Fitting a nanobody to a DUF4258 domain

The chemical problem at this site was to cover a largely oily surface while accommodating the charges scattered around it. The target, a DUF4258 domain-containing protein from Actinomycetes, presented aromatic and aliphatic side chains from helices and strands, mixed with arginines, glutamates and a lysine. The binder was a nanobody, whose three binding loops are called CDR1, CDR2 and CDR3.

Target sequence: MAQFLFVRRIRFTQSARKHRIGTARVLAVIRGQPPRIVPPPGPGLDEQWHWLGVDDRGLELEVIAVLTEKYLLVIHAMPTAFRRNEP

Starting nanobody: QVQLVESVGGLVQPGDSLRLSCAASGPRFRSYSLAWFRQVPGKEREFVSHIDVFGETKYADSVEGRFTISRDSAKRTVYLQMNTLAPEDTAAYYCAASLLFVPDPSEYFAYASWGQGTLVTVSS

Backbone model:
């Protein structure tokens, strides 16, 4: 069966592309487990959807997104191994 | 967690129409993918229809063209309009929900929340 249309609804902010994690790896993580919902970080901001899971290459990623009317907007996608080396 | 309650089903004649509704309570209705399944006693739940968080729909081949799924965020309700009903549509109908994304909408185990079911009988 062809891929479900949801893949066409995934978009990335510029900052989320920092680690060059593409749609396929993000989708593998999203398909593998349900998200955790994190309350909005401040007034007027949207709640965040967090996944922690293994991608299609066997690497664990942290994925954070915001649901908009048209897209699941990925604002963060990073291998969890990189967290120990970032400020 | 979302709670789902289907409307009362019914007994109808072949060729009739019937509309089911499923009211959702709890937060984040807009963030749920929603589906209808049906079950005949002794068989597994069969996929009927799915609507995602963006309004995109999918139907089982057996109902496409006859059934329409829709959602109303203001009323926190998902609907199934069933036209041209036939005896083979007789089943218990269940609404189902999952947060955001369902990789395969036809697989019932992909859905975390379920209604209690409502019986639709199409008699001769």
């Amino acid at each position: 069966m062809a891929q479900f249309l949801f893949v066409r609804r995934i978009r990335f902010t510029q900052s989320a592309r920092k680690h060059r994690i593409g749609t396929a790896r993000v989708l593998a993580v999203i398909r593998g487990q349900p998200p955790r919902i994190v309350p909005p970080p401040g007034p007027g901001l949207d709640e965040q959807w967090h996944w922690l899971g293994v991608d299609d290459r066997g690497l664990e990623l942290e994925v954070i997104a915001v649901l908009t009317e048209k897209y699941l907007l990925v604002i963060h996608a990073m291998p969890t191994a990189f967290r120990r080396n970032e400020p | 967690q979302v709670q789902l309650v289907e409307s009362v089903g019914g007994l109808v004649q072949p060729g009739d129409s019937l509309r089911l509704s499923c009211a959702a309570s709890g937060p984040r209705f807009r963030s749920y993918s929603l589906a209808w399944f049906r079950q005949v006693p002794g068989k597994e739940r069969e996929f009927v229809s799915h609507i995602d968080v963006f309004g995109e729909t999918k139907y089982a081949d057996s109902v496409e063209g006859r059934f329409t799924i829709s959602r109303d965020s203001a009323k926190r309700t998902v609907y199934l309009q069933m036209n041209t009903l036939a005896p083979e549509d007789t089943a218990a109908y269940y609404c189902a929900a999952s947060l955001l994304f369902v990789p395969d909408p036809s697989e019932y185990f992909a859905y975390a929340s379920w209604g209690q079911g409502t019986l639709v009988t199409v008699s001769s």

All structures and outcomes here came from computation, and none was measured. Residues are numbered sequentially along each chain, without an antibody numbering scheme. A script chose the substitutions, all in the binder, and each candidate was built on and compared with the current lead.

In the starting model, binder Phe54 in CDR2 lay against target Phe6, Arg9, Leu67 and the loop from Glu69 to Tyr71. In CDR3, binder Leu99 and Leu100 met target Trp49, while binder Phe101 reached target Phe6, Ile30 and Arg31. Salt bridges joined binder Arg28 to target Glu47 and binder Glu56 to target Arg9.

The first candidate, L99I/L100I in CDR3, was predicted to bind better and became the current lead. Binder residue 99 kept target Trp49 and traded Ile37 for Pro35, while binder residue 100 kept target Trp49 and Trp51 but released Leu67. In CDR2, binder Val53 picked up that leucine and binder Phe54 gained target Leu72. Isoleucine is as hydrophobic as leucine but branches nearer the backbone, so the gain may have reflected a better fit of shapes.

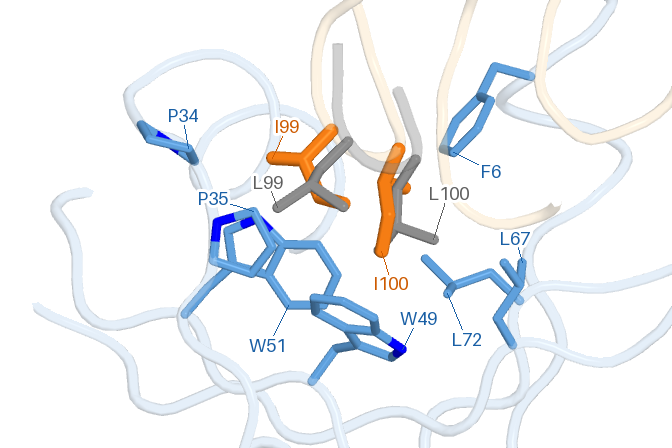
L99I/L100I near target Pro35, Trp49, Trp51 and Leu67, with old side chains in gray, new ones in orange and target residues in blue. These views use one predicted model apiece and draw its polar contacts as dashes; the text counts only contacts that most of the models share.

R30K/S31A/I99N was predicted to bind much worse, and the pose shifted. In CDR1, binder Arg30 had hydrogen-bonded to the backbone of target Leu67; Lys30 instead paired with target Glu47, which binder Arg28 abandoned. Binder Ala31 added target Pro35 to its Trp49 contact, but binder Asn99 left both for target Pro34. An amide that gave up hydrophobic contact without finding a hydrogen bond may have been costly.

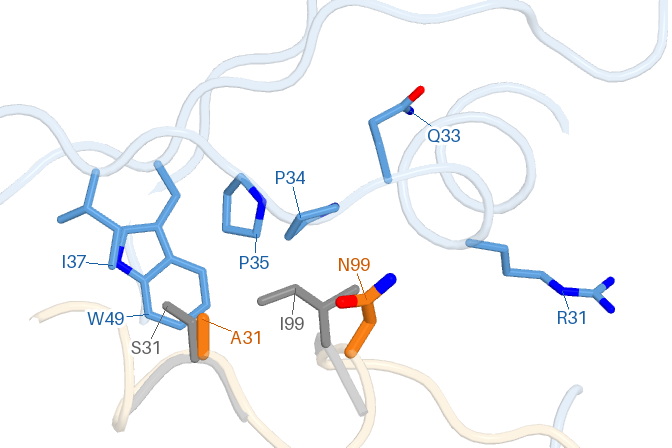
S31A and I99N near target Pro34, Pro35 and Trp49, with the old binder laid onto the new pose.

With V53M/F54E/I100M, predicted binding was far worse, and the complex could not be modelled reliably. In the lead, binder Val53 and Phe54 shared target Leu67, and binder Ile100 met target Trp49 and Trp51. Glutamate replaced a broadly engaged ring with a negative charge near target Glu69, a plausible liability, although either methionine could also have contributed.

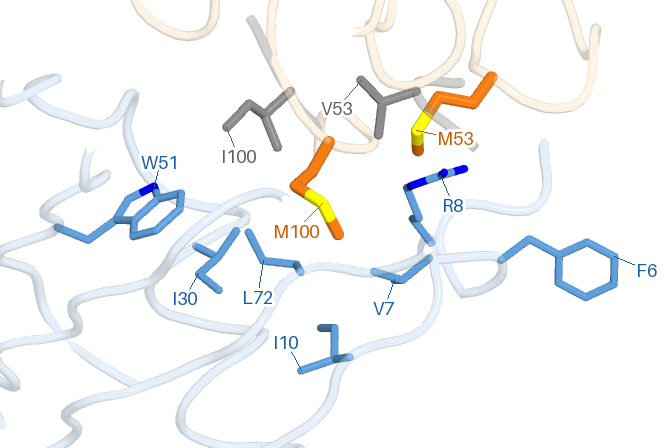
V53M and I100M, shown with target Phe6, Ile30, Trp51 and Leu72.

R28N/F54D/I99T was also predicted to bind far worse, with no dependable placement. It removed the charge that paired binder Arg28 with target Glu47, the ring of binder Phe54, and some of the hydrocarbon that binder Ile99 laid against target Pro35 and Trp49. Small polar side chains probably covered these surfaces poorly.

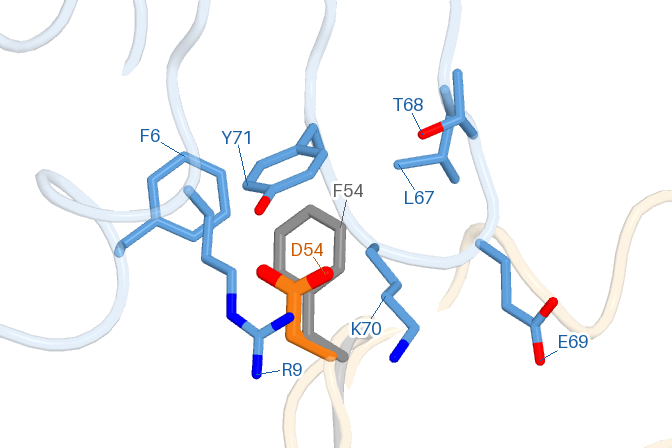
F54D near target Phe6, Arg9, Leu67 and Tyr71, with the variant laid onto the earlier design's pose.

S31A/V102M gave a candidate predicted to bind much worse. Binder Ala31 kept target Trp49 and added Pro35, while CDR3 residue 102 had no consistent contact as valine or methionine. Elsewhere, binder Arg28, Val53 and Pro103 lost target Trp49, Leu67 and Arg31, respectively. This suggested a general loosening, which the contacts at the substituted positions did not explain.

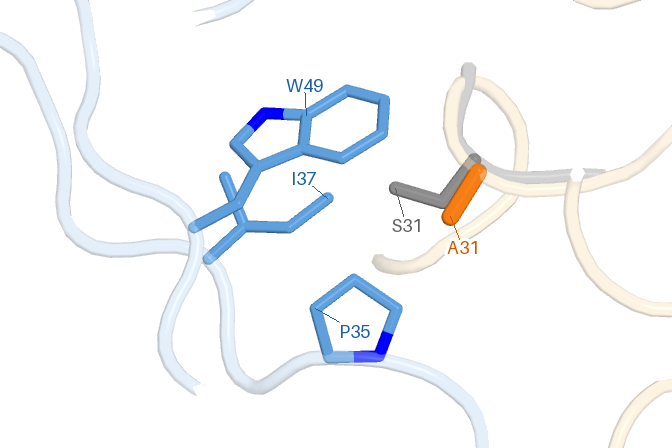
S31A beside target Pro35, Ile37 and Trp49, with the old binder laid onto the new pose.

S31A/E56D/P105I was predicted to bind better, and all three substitutions were carried forward. Binder Ala31 stayed against target Trp49, and the shorter Asp56 in CDR2 preserved the salt bridge to target Arg9. In CDR3, binder Ile105 reached target Ala2, where proline had made no lasting contact. That added hydrophobic contact was a possible source of the gain, though it was not tested alone.

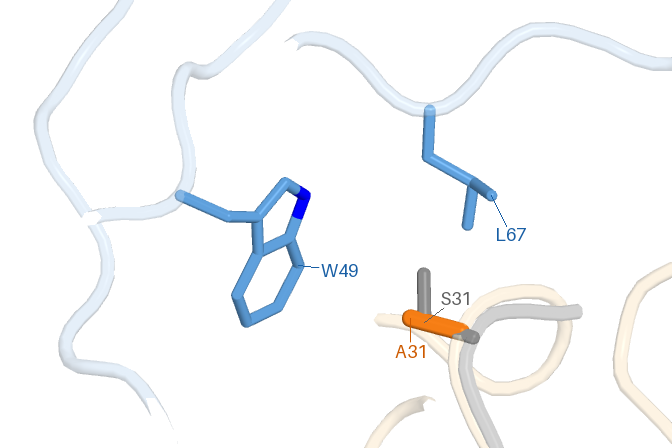
S31A beside target Trp49 and Leu67.

For D56Y/F101Y/I105V, the prediction was much worse binding. Binder Tyr56 lay against target Arg9 and hydrogen-bonded to it, but the charge pair was gone. Binder Tyr101 kept the phenylalanine's contacts and added target Gln3, and binder Val105 still met target Ala2. Binder Arg30 gained contacts at target Leu67 and Thr68, whereas binder Ile99 and Pro103 lost target Pro34 and Arg31, respectively. Losing the salt bridge or putting a hydroxyl among nonpolar groups may have outweighed the additions.

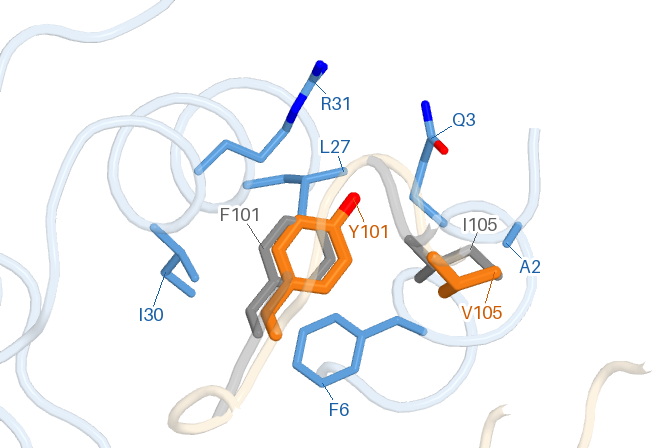
F101Y and I105V near target Ala2, Gln3, Phe6, Leu27, Ile30 and Arg31.

The D52V/I99T candidate was predicted to bind far worse and had no trustworthy pose. Binder Asp52 had only grazed target Phe6, but may have helped shape CDR2. Binder Ile99 had covered target Pro34, Pro35 and Trp49, a nonpolar patch that the smaller, hydroxyl-bearing threonine might have suited less well.

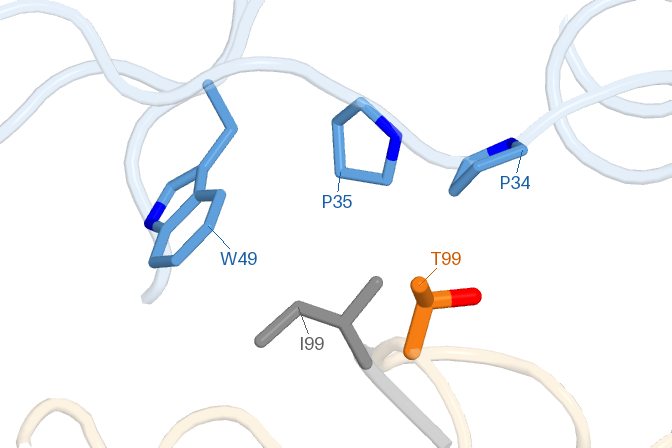
I99T near target Pro34, Pro35 and Trp49, with the variant laid onto the earlier design's pose.

D52R/V53A/I105S likewise was predicted to bind far worse, leaving its position on the target uncertain. It reversed the charge at binder residue 52 and shrank the side chains that had met target Leu67 and Ala2. Both replacements of binder Asp52 had now accompanied large losses, hinting at a structural role without establishing one.

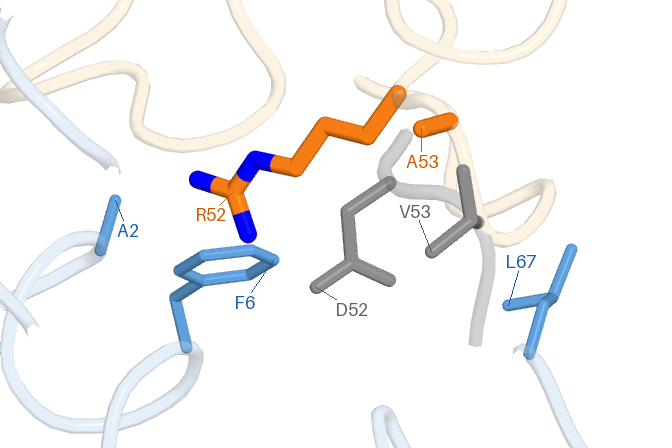
D52R and V53A, shown with target Ala2, Phe6 and Leu67.

R30K/S33D/I99N was predicted to bind better and became the current lead, in a shifted pose. Binder Lys30 gave up the arginine's hydrogen bond to target Leu67, lay along target Ile37 and Trp49, and formed a salt bridge with target Glu47. Binder Arg28 moved from those residues to target Pro34 and hydrogen-bonded to the backbone of target Pro35. Binder Asn99 left the prolines and tryptophan for target Arg31 and Gln33, making a hydrogen bond to the Arg31 backbone. Binder residue 33 had no persistent contact before or after.

Lys30, Ala31 and Asn99 had appeared together in the second candidate, which was predicted to bind much worse. This time the binder also carried Asp33, Asp56 and Ile105, and the asparagine had a hydrogen-bond partner. The value of these substitutions evidently depended on their surroundings.

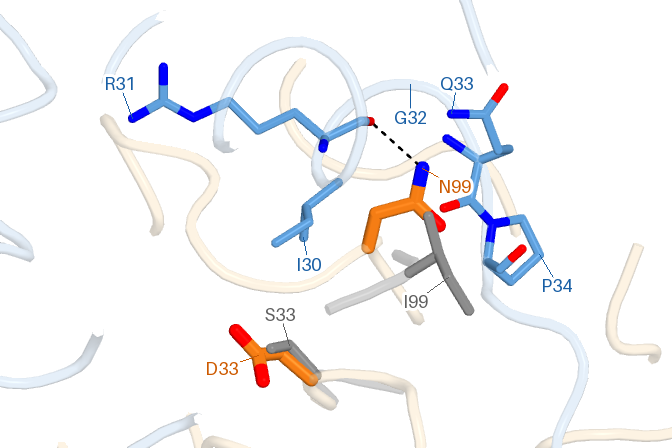
S33D and I99N near target Arg31, Gln33 and Pro34, with the old binder laid onto the new pose.

Y32R/D56Y/F101I was predicted to bind much worse, and no convincing complex emerged. In the lead, binder Tyr32 in CDR1 touched target Pro34, and binder Asp56 paired with target Arg9. Binder Phe101 contacted target Phe6, Arg9, Leu27, Ile30 and Leu72, with a backbone hydrogen bond to target Arg31. Isoleucine kept the hydrophobic character but probably could not span the same surface.

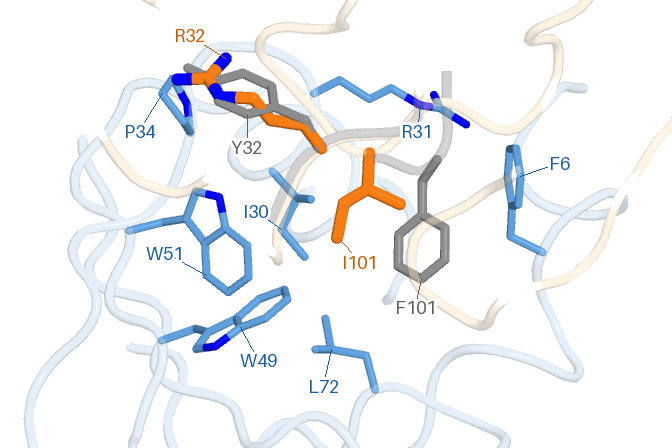
Y32R and F101I near target Phe6, Ile30, Pro34 and Leu72, with the variant laid onto the earlier design's pose.

Predicted binding was far worse for Y32R/F54M/D56Y too, again without a reliable pose. Binder Phe101 was intact, but flexible methionine replaced the ring that had met target Arg9, Leu67, Lys70 and Tyr71. The substitutions shared with the previous candidate added a positive charge and removed a negative one, perhaps a poor match for a site bearing arginines.

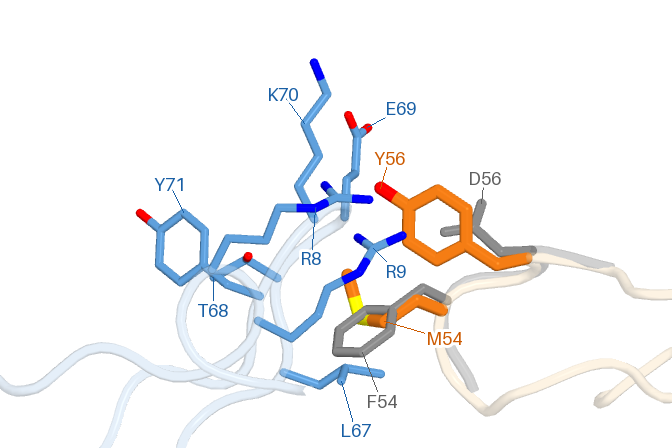
F54M and D56Y near target Arg9, Leu67, Lys70 and Tyr71, with the variant laid onto the earlier design's pose.

A31P/D56S/F101P was predicted to bind far worse and could not be placed with confidence. Binder Ala31 had fitted against target Pro35 and Trp49, and proline there may have strained CDR1. Serine removed the charge facing target Arg9, while proline at binder position 101 removed both the ring and the backbone NH.

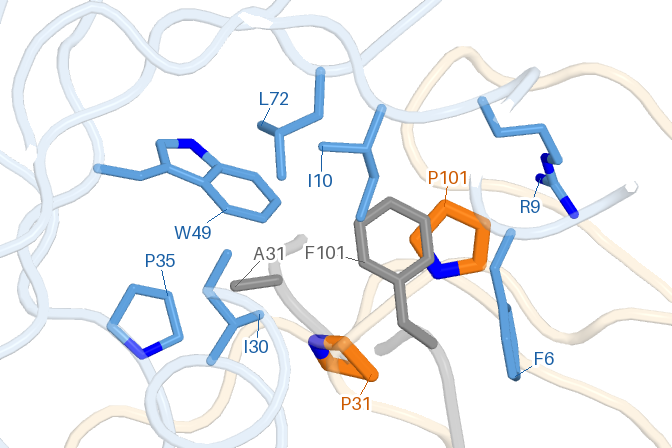
A31P and F101P, shown with target Phe6, Ile30, Pro35, Trp49 and Leu72.

F54Y/F101Y/P103M produced another candidate predicted to bind much worse, with an unresolved pose. Both binder rings survived, but each gained a hydroxyl, which is costly to bury without a partner. Methionine also replaced the rigid CDR3 proline that had touched target Ala2 and Phe6, so the tyrosines could not be singled out.

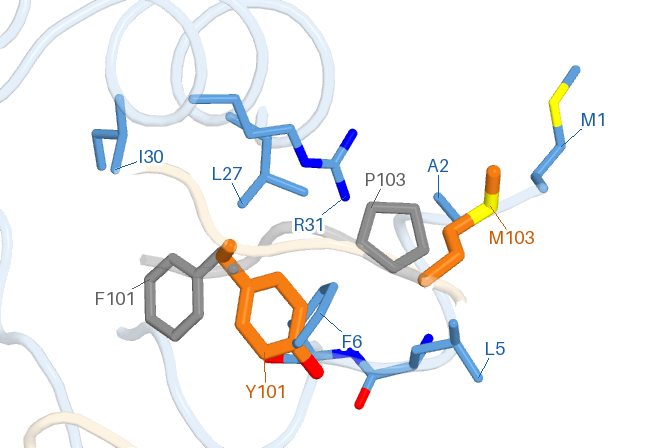
F101Y and P103M near target Ala2, Phe6, Leu27 and Ile30, with the variant laid onto the earlier design's pose.

R28T/I100P was predicted to bind about as well as the current lead, which stayed in place. Binder Thr28 lost the arginine's hydrogen bond and only brushed target Pro34, Pro35 and Ile37. Binder Pro100 kept target Ile30 but lost Trp51. In this pose, those lost contacts appeared dispensable.

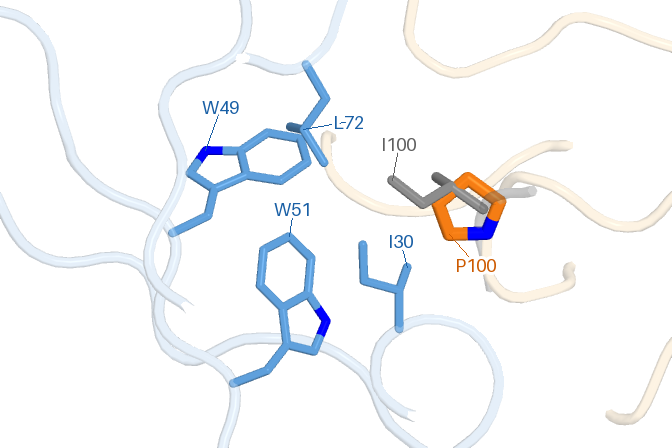
I100P near target Ile30, Trp49, Trp51 and Leu72.

R28T/V102M left predicted binding essentially unchanged and was not kept. Binder Thr28 traded the target prolines for Ile37, and binder Met102 rested against target Arg31, which valine had only skimmed. Binder Pro103 exchanged target Ala2 for Arg31, and binder Phe101 lost target Ile30. Met102 had earlier accompanied a large predicted loss, so its effect also seemed to depend on context.

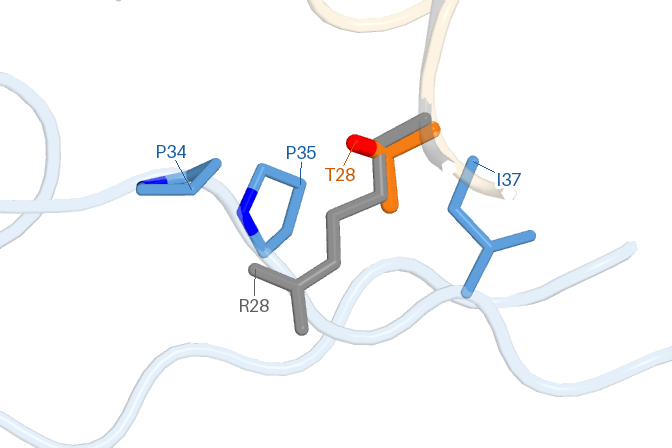
R28T near target Pro34, Pro35 and Ile37.

The best design overall was the tenth candidate, carrying R30K/S31A/S33D/E56D/L99N/L100I/P105I relative to the start. It was predicted to bind far better than the starting nanobody, with a confidently modelled interface.

Final nanobody: QVQLVESVGGLVQPGDSLRLSCAASGPRFKAYDLAWFRQVPGKEREFVSHIDVFGDTKYADSVEGRFTISRDSAKRTVYLQMNTLAPEDTAAYYCAASNIFVPDISEYFAYASWGQGTLVTVSS

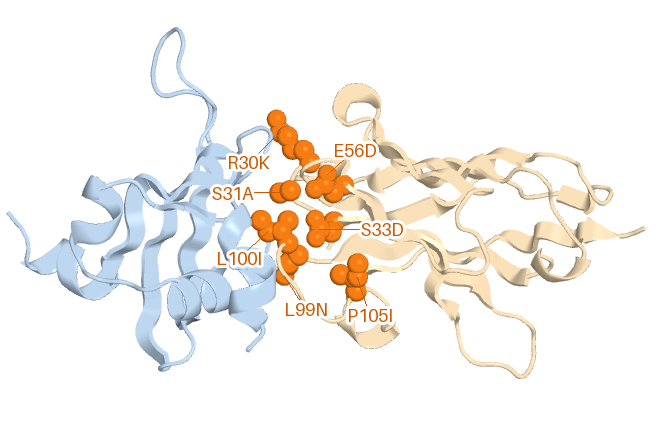
The whole final complex, with the target in pale blue, the binder in pale orange and side chains that differ from the start as orange spheres.

Against this target, the predictions favored phenylalanine at two binder positions: 54, against target Arg9, Leu67, Lys70 and Tyr71, and 101, against target Phe6, Leu27, Ile30 and Leu72. They also favored an acid at binder position 56, facing target Arg9. In the best pose, binder Lys30 paired with target Glu47, small Ala31 fitted against target Pro35 and Trp49, and Asn99 hydrogen-bonded to the target backbone at Arg31. Compact nonpolar side chains suited binder positions 53, 100 and 103, while 28 and 102 tolerated some change.

The predictions argued against replacing either phenylalanine, even with tyrosine, against removing the acids at binder positions 52 and 56, and against a polar residue at 99 without a hydrogen-bond partner. Because every candidate combined substitutions, these preferences remained inferences from patterns across the candidates.